Designing a minibinder for a phage head closure protein

Our target is a phage head closure protein from Anaerostipes hadrus.

The target sequence is: MSRTYDRPISIQRINETTETWEDAYKVHASINKTKADNQYLDAGSIRSKKNLTFEIRYFSDLEDISFNLQAYRIIYQGVPFSIEDYDDYMLQHRSVKILGVSY

The starting binder sequence is: NDDEGLSPEEREYRRKKARRKRIEAQAKRVMKQIIARLRAEAAAGDEASAARLRDVLEHYQPPFAIVYVRLKREDDQQ

In silico complex, binder last:
Amino acid sequence: MSRTYDRPISIQRINETTETWEDAYKVHASINKTKADNQYLDAGSIRSKKNLTFEIRYFSDLEDISFNLQAYRIIYQGVPFSIEDYDDYMLQHRSVKILGVSY
Amino acid sequence: NDDEGLSPEEREYRRKKARRKRIEAQAKRVMKQIIARLRAEAAAGDEASAARLRDVLEHYQPPFAIVYVRLKREDDQQ
């Protein structure tokens, strides 16, 4: 099934020297809206952190992100998300899922 | 350790992921040391350290990212 990649996001990389986040990539994502999972997780969470899965088309520069999750963050609708996981299904290099948690 | 039967690409992926996790663990230890130092300085009356401590506790990820990148650079040089 094809995905609709319709949500713009920015992937930023930390600049160690200036201690600022810089735009590295601007891509479109399919964002997971798993209401059943969110309802179950919300029942166990007291703080209003958002957990979103950002699915994007693979491109080779994503390799650095996958091995340096903490050096990158996602900006979606002005909100920063830390990257908690990266999944390239069976290393097929088609699409990837990035688990983001707002802070 | 289930390396057997993995393609060369799968073994490389696992190796790089393990390296990332090792450096992340090291960065967590450094963050604990930084926070402990800021607490001691704030308790001694250093206002800049007290302000920095509050910022780090509220927004942990930016300083953590810097520590991670620094440690990765050091690891690359060894």
């Amino acid at each position: 099934m094809s995905r609709t990649y319709d949500r713009p996001i920015s992937i930023q990389r930390i600049n160690e020297t200036t201690e600022t986040w810089e735009d590295a990539y601007k891509v479109h994502a399919s964002i997971n809206k798993t209401k059943a999972d969110n309802q179950y997780l919300d029942a166990g969470s007291i703080r209003s952190k958002k957990n979103l899965t950002f699915e994007i088309r693979y491109f080779s520069d994503l390799e650095d992100i996958s091995f340096n999750l903490q050096a990158y963050r996602i900006i979606y609708q002005g909100v920063p998300f830390s990257i908690e996981d990266y999944d390239d299904y069976m290393l097929q290099h088609r699409s990837v899922k990035i688990l983001g948690v707002s802070y | 350790n289930d390396d057997e039967g993995l393609s060369p690409e799968e073994r490389e992926y696992r190796r790089k992921k393990a390296r990332r996790k090792r450096i992340e663990a090291q960065a967590k230890r450094v963050m604990k040391q930084i926070i402990a130092r800021l607490r001691a300085e704030a308790a001694a009356g250093d206002e800049a350290s007290a302000a920095r401590l509050r910022d780090v506790l509220e927004h942990y990820q930016p300083p953590f990212a810097i520590v991670y990148v620094r440690l990765k650079r050091e690891d690359d040089q060894q």

Every structure and binding effect here is a computational prediction, not an experimental measurement.

We begin with Glu9→Tyr + Val56→Tyr + Pro62→Thr, one change in each binder helix. Glu9 grazes the target's Leu91 and His93, Val56 has no steady contact, and Pro62 brushes Trp21 and Tyr103. In this variant, the predicted bond with the target is stronger than in the starting design, so it becomes the baseline. Tyr9 lies against Leu91 and hydrogen-bonds to the target's Glu63 and His93, Thr62 hydrogen-bonds to Trp21, and Tyr56 makes no lasting contact. The added hydroxyl groups may help, but we cannot credit any single change.

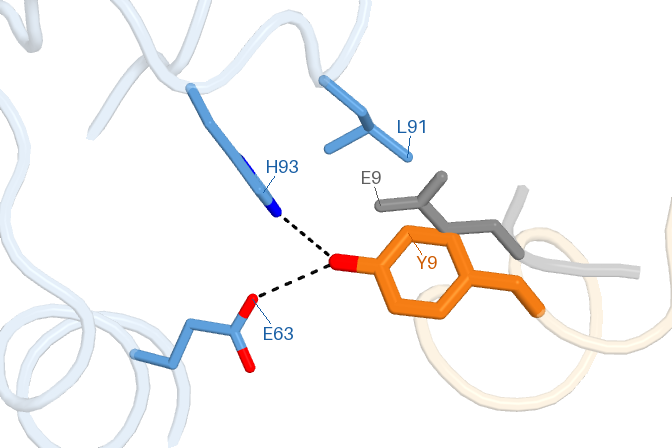
Glu9→Tyr beside the target's Glu63, Leu91 and His93, with the old side chain in gray, the new one in orange and target residues in blue. Here and below, any dashes link polar atoms that lie close in one sampled model; only those that persist from model to model count as bonds in the text.

Next comes Glu10→Gln + Ile66→Tyr + Val69→Thr. Glu10 only skims the target's Leu91, while in the third helix Ile66 rests on Ile14, Glu16 and Glu19, and Val69 on Glu16. Our model estimates that these changes diminish binding. Gln10 and Thr69 keep their predecessors' contacts, but Tyr66 loses Ile14, and the binder's Arg70 loses its salt bridge to Glu16. Perhaps the ring fits poorly where a branched aliphatic side chain sat.

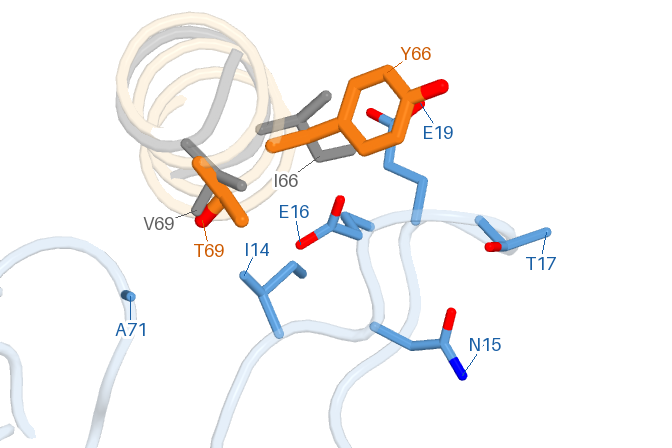
Ile66→Tyr + Val69→Thr near the target's Ile14, Glu16, Glu19 and Ala71.

Now take Tyr13→Trp + Thr62→Leu + Ala65→Leu. Tyr13, in the first helix, lies against the target's Phe67 and Leu91, Thr62 hydrogen-bonds to Trp21, and Ala65 nestles against Ile14 and Trp21. Predicted binding after these changes is far weaker. The model cannot place the binder reliably, so we have no new contacts to read. All three side chains grow, which makes crowding a plausible cause.

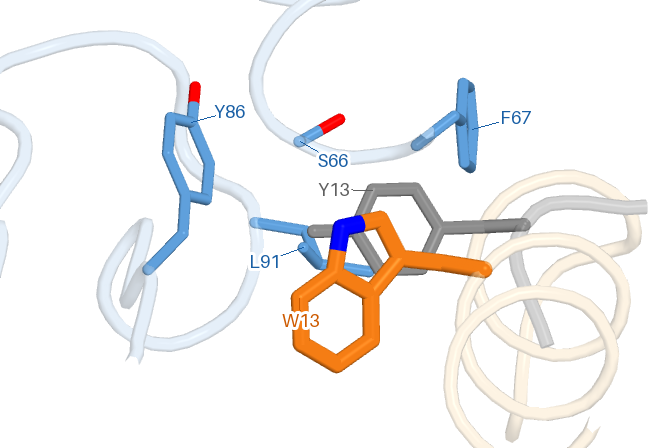
Tyr13→Trp with the target's Ser66, Phe67, Tyr86 and Leu91.

The fourth trial is Lys16→Val. This first-helix lysine lies along the target's Phe67, and in the starting design it also formed a salt bridge with Glu63. In the valine variant, the modelled bond is weaker than in the baseline. Val16 still touches Phe67, and the binder's Glu24 gains a hydrogen bond to Gln70, but Tyr9 lets go of Glu63, and Tyr13 of Phe67 and Leu91. Lysine's length and charge may help seat this whole stretch of helix.

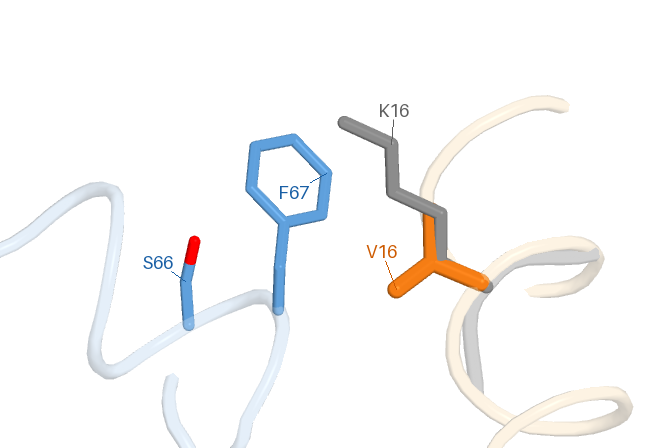
Lys16→Val beside the target's Ser66 and Phe67, with the old binder superimposed on the new pose.

Then we have Tyr9→Glu + Arg37→Lys + Thr62→Leu. Tyr9 hydrogen-bonds to the target's Glu63 and His93, Thr62 does so to Trp21, and Arg37 has no steady partner. Our model estimates that binding hardly changes, and the baseline stays. The hydrogen bonds go, but Glu9 touches Leu91, Leu62 leans on Trp21, and Lys37 stays free. Those bonds therefore look dispensable, which leaves the first trial's gain without a clear explanation. Since Leu62 is tolerated here, suspicion for the third trial shifts toward Trp13 or Leu65.

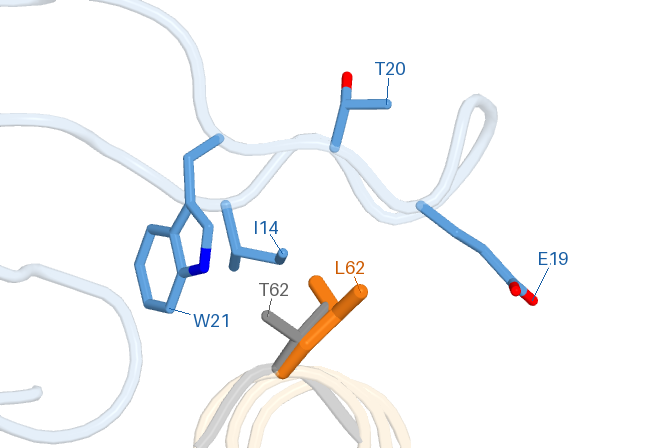
Thr62→Leu among the target's Ile14, Glu19, Thr20 and Trp21.

With Arg70→Asn, we turn to a third-helix residue that forms a salt bridge with Glu16 in a target loop. Computed binding after the change is about the same, so we keep the arginine. Asn70 scarcely reaches Glu16. The bridge may be worth little because water competes well for exposed charges.

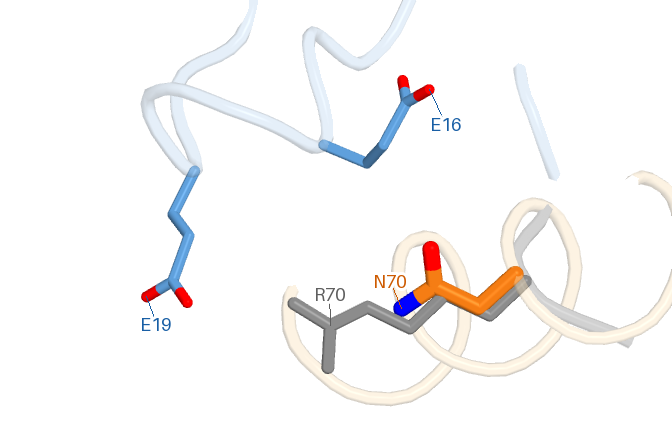
Arg70→Asn near the target's Glu16 and Glu19.

Lys16→Tyr puts an aromatic ring where the binder's lysine meets the target's Phe67. In this variant, the predicted bond is weaker than in the baseline. Tyr16 touches Phe67 and hydrogen-bonds to the backbone of Leu69, but the binder shifts. Despite fresh contacts with Phe67 and Gln70, Tyr9 loses Glu63, Tyr13 loses Leu91, and Arg20 loses its hydrogen bond to the backbone of the target's Ser66. The ring seems to win its contacts at its neighbours' expense.

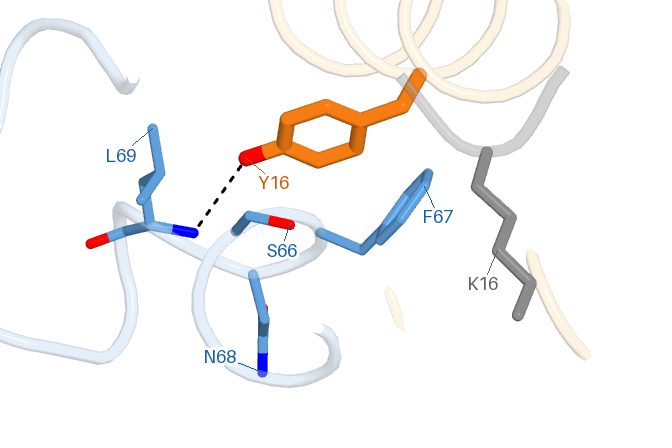
Lys16→Tyr with the target's Ser66, Phe67, Asn68 and Leu69.

Arg70→Met replaces the binder's partner for Glu16 with a long, uncharged side chain. Our model estimates that this leaves binding about where it was, and the baseline stands. Met70 finds no steady contact, while the binder's Arg73 settles against Glu16. Together with the asparagine result, this suggests that the baseline depends little on that salt bridge.

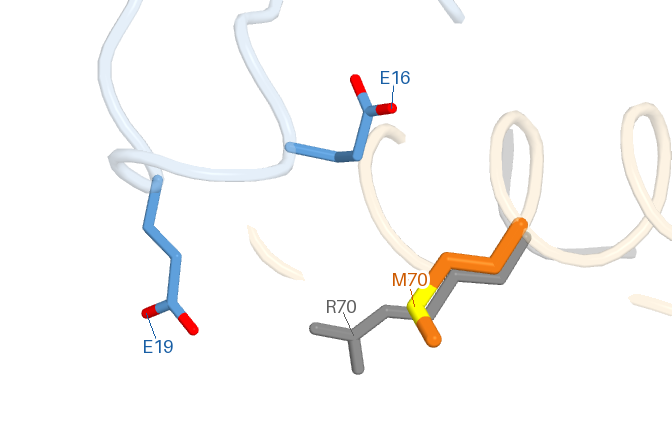
Arg70→Met near the target's Glu16 and Glu19.

Consider Ala65→Asp, where the binder's methyl group sits against Ile14 and Trp21 on the target's strands. Predicted binding after the change is far weaker. Asp65 keeps Trp21 but loses Ile14, and the binder moves. Tyr13 leaves Phe67 and Leu91 for the target's Asp85, Arg20 pairs with Glu84, and Tyr9 parts from Glu63. A charge is probably costly on this hydrophobic patch. With the earlier variant containing Leu65, that points to a site suited to something small and nonpolar.

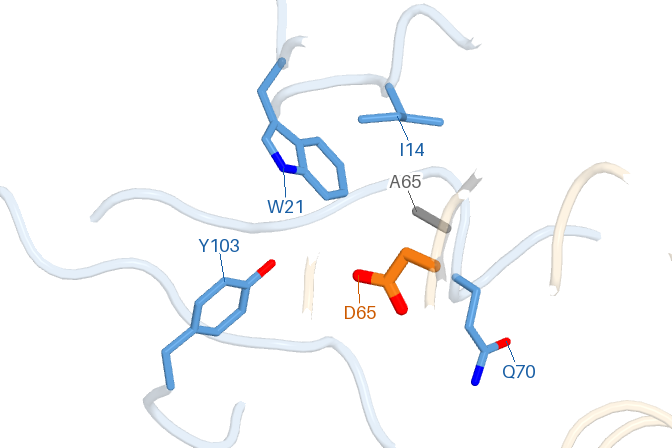
Ala65→Asp among the target's Ile14, Trp21, Gln70 and Tyr103.

Leu57→Arg alters a second-helix residue with no regular contact on the target. In the arginine variant, the modelled bond is about as strong as in the baseline, which we retain. Arg57 reaches the target's Pro80, Tyr56 meets Tyr103, and Gln61 trades Tyr103 for hydrogen bonds to the target's Arg73 and Ser82. The binder's Arg70 loses its bridge to Glu16. These gains and losses may simply cancel.

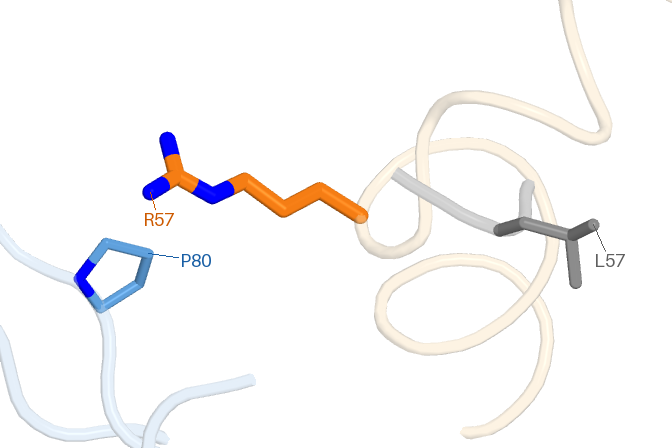
Leu57→Arg beside the target's Pro80, with the old binder superimposed on the new pose.

Lys16→Asp shortens the binder side chain lying on Phe67 and reverses its charge. Our model estimates that this greatly diminishes binding. Asp16 still touches Phe67, but Tyr9 loses Glu63, Arg20 loses the target's Asn68, and the binder's Tyr68 loses its hydrogen bond to the Phe67 backbone. Repulsion from the target's Glu63 could explain why aspartate fares worse than the neutral valine and tyrosine. Touching Phe67 is apparently not enough.

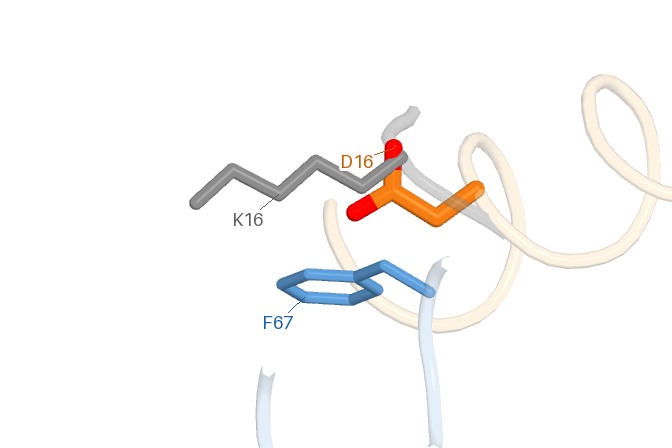
Lys16→Asp beside the target's Phe67.

Tyr68→Phe removes just a hydroxyl from the third helix. The tyrosine rests on the target's Asn68 and Gln70 and hydrogen-bonds to Asn68 and the backbone of Phe67. Predicted binding after the change is stronger, and this is our new baseline. Phe68 keeps the packing without the hydrogen bonds, while Tyr13 gains contact with the target's Glu63 and Ser66. Possibly the hydroxyl cost more to strip of water than its bonds repaid, or its removal lets the first helix settle closer.

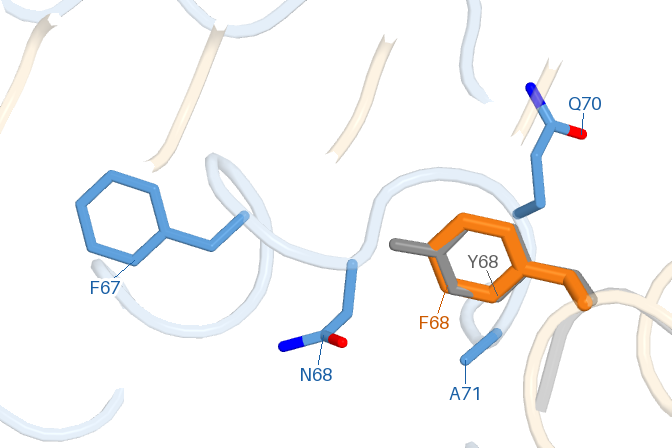
Tyr68→Phe with the target's Phe67, Asn68, Gln70 and Ala71.

On that baseline we try Lys32→Pro + Pro63→Leu + Ile66→Val. Neither Lys32 nor Pro63 touches the target steadily, and Ile66 lies on its Ile14 and Glu19. In this variant, the computed bond is stronger than in the baseline, so all three changes carry forward. Pro32 and Leu63 stay off the target, while Val66 adds contact with Glu16. The binder's Arg52 now forms a salt bridge with Glu19, Tyr56 hydrogen-bonds to it, and Arg70 hydrogen-bonds to the Glu16 backbone. The smaller valine may allow a closer approach, though moving prolines could also reshape the helices, and we cannot separate these effects.

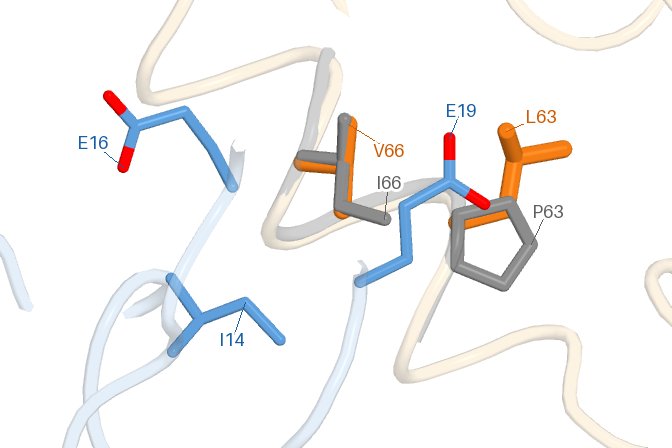
Ile66→Val + Pro63→Leu, shown with the target's Ile14, Glu16 and Glu19.

Next is Lys16→Arg + Tyr56→Ile + Thr62→Pro. Lys16 lies on the target's Phe67, while Tyr56 and Thr62 hydrogen-bond to Glu19 and Trp21, respectively. Our model estimates that the combination diminishes binding. Arg16 stays on Phe67, but Ile56 has no steady partner and Pro62 only grazes Ile14, Glu19 and Trp21. The binder's Arg70 loses a salt bridge to Glu19, and its Arg73 no longer rests on Glu16. A looser hold on these strands is a likely cause, although Arg16 may contribute.

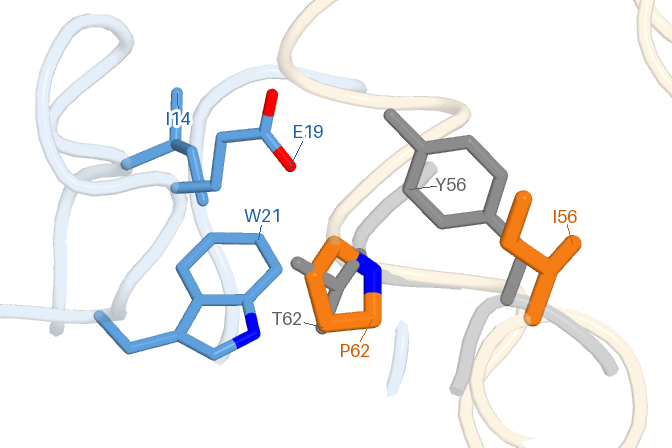
Thr62→Pro + Tyr56→Ile, shown with the target's Ile14, Glu19 and Trp21.

Now consider Tyr13→Glu + Glu24→Asp + Phe68→Met. Tyr13 spans the target's Glu63, Ser66, Phe67 and Leu91, with a hydrogen bond to Ser66. Glu24 touches Gln70, and Phe68 covers Asn68 and Gln70. Predicted binding after these changes is far weaker. Glu13 and Asp24 make no stable contact, Met68 keeps only Gln70, Tyr9 loses its hydrogen bonds, and Glu10 leaves Leu91. Losing aromatic surface while placing an acid near Glu63 probably undermines this side of the interface.

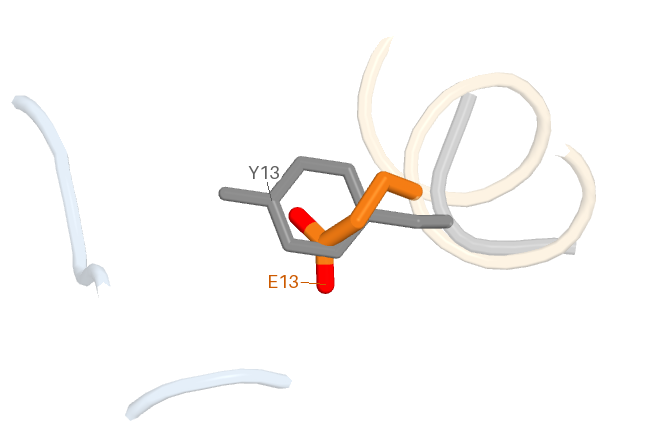
Tyr13→Glu with the old binder superimposed on the new pose and no target residue close enough to draw.

We move to Lys16→Arg + Phe64→Asp + Arg70→Pro. Lys16 rests on the target's Phe67 and Phe64 on Gln70, while Arg70 engages Glu19 and the Glu16 backbone. In this variant, the predicted bond is far weaker than in the baseline. No trustworthy pose emerges, so contacts cannot tell us why. Aspartate replaces a packing ring with a charge, and proline can disrupt the third helix, so either could be responsible, and Arg16 is never tested alone.

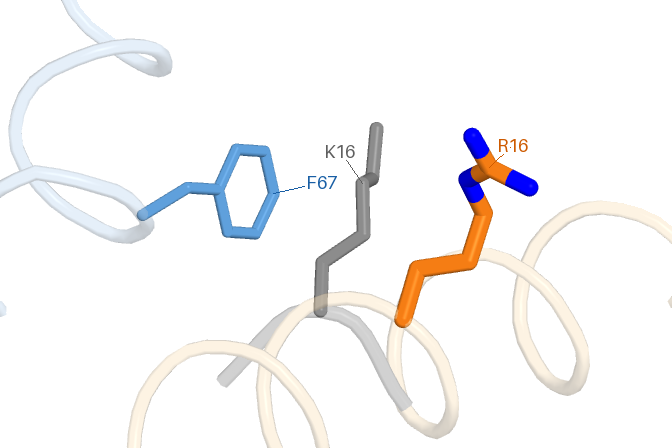
Lys16→Arg beside the target's Phe67, with the variant superimposed on the earlier design's pose.

The best design is thus the one from the thirteenth trial, carrying Glu9→Tyr + Lys32→Pro + Val56→Tyr + Pro62→Thr + Pro63→Leu + Ile66→Val + Tyr68→Phe. It is predicted to bind far better than the starting design, with a confidently modelled interface.

Its sequence is: NDDEGLSPYEREYRRKKARRKRIEAQAKRVMPQIIARLRAEAAAGDEASAARLRDYLEHYQTLFAVVFVRLKREDDQQ

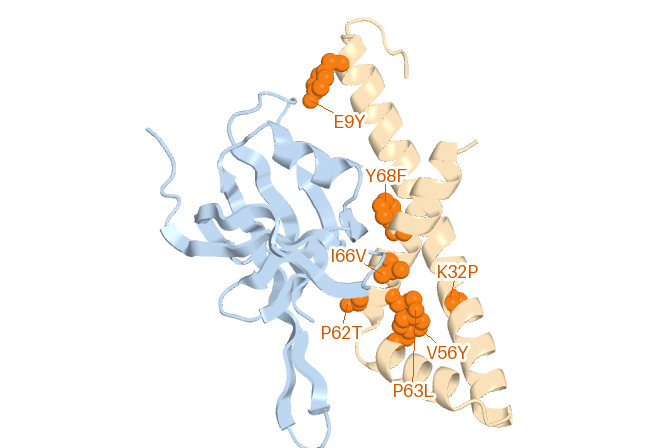
The whole final complex, with the target in pale blue, the binder in pale orange and side chains that differ from the start as orange spheres.

So what does this target want? Around its Phe67, the predictions favor a first helix with tyrosine at position 13 and a long, flexible, positive lysine at 16, alongside Arg20 reaching the backbone of Ser66. Against the target's Asn68 and Gln70, they favor phenylalanine over tyrosine at binder position 68, with Phe64 alongside. On the target's Ile14 and Trp21, they favor a small nonpolar residue at 65 and a compact branched one at 66. The best design also meets the target's Glu16 and Glu19 with arginines and Tyr56, while binder positions 9, 57, 62 and, at least in the earlier baseline, 70 tolerate some variation.

The predictions argue most clearly against aspartate at binder position 16 or 65, and against valine or tyrosine at 16. On the weaker evidence of combined changes, they also discourage extra bulk at 13, 65 or 66, acids at 13 or 64, and proline at 62 or 70. Overall, they favor side chains that fit closely and leave their neighbours seated over those that merely add a hydrogen bond.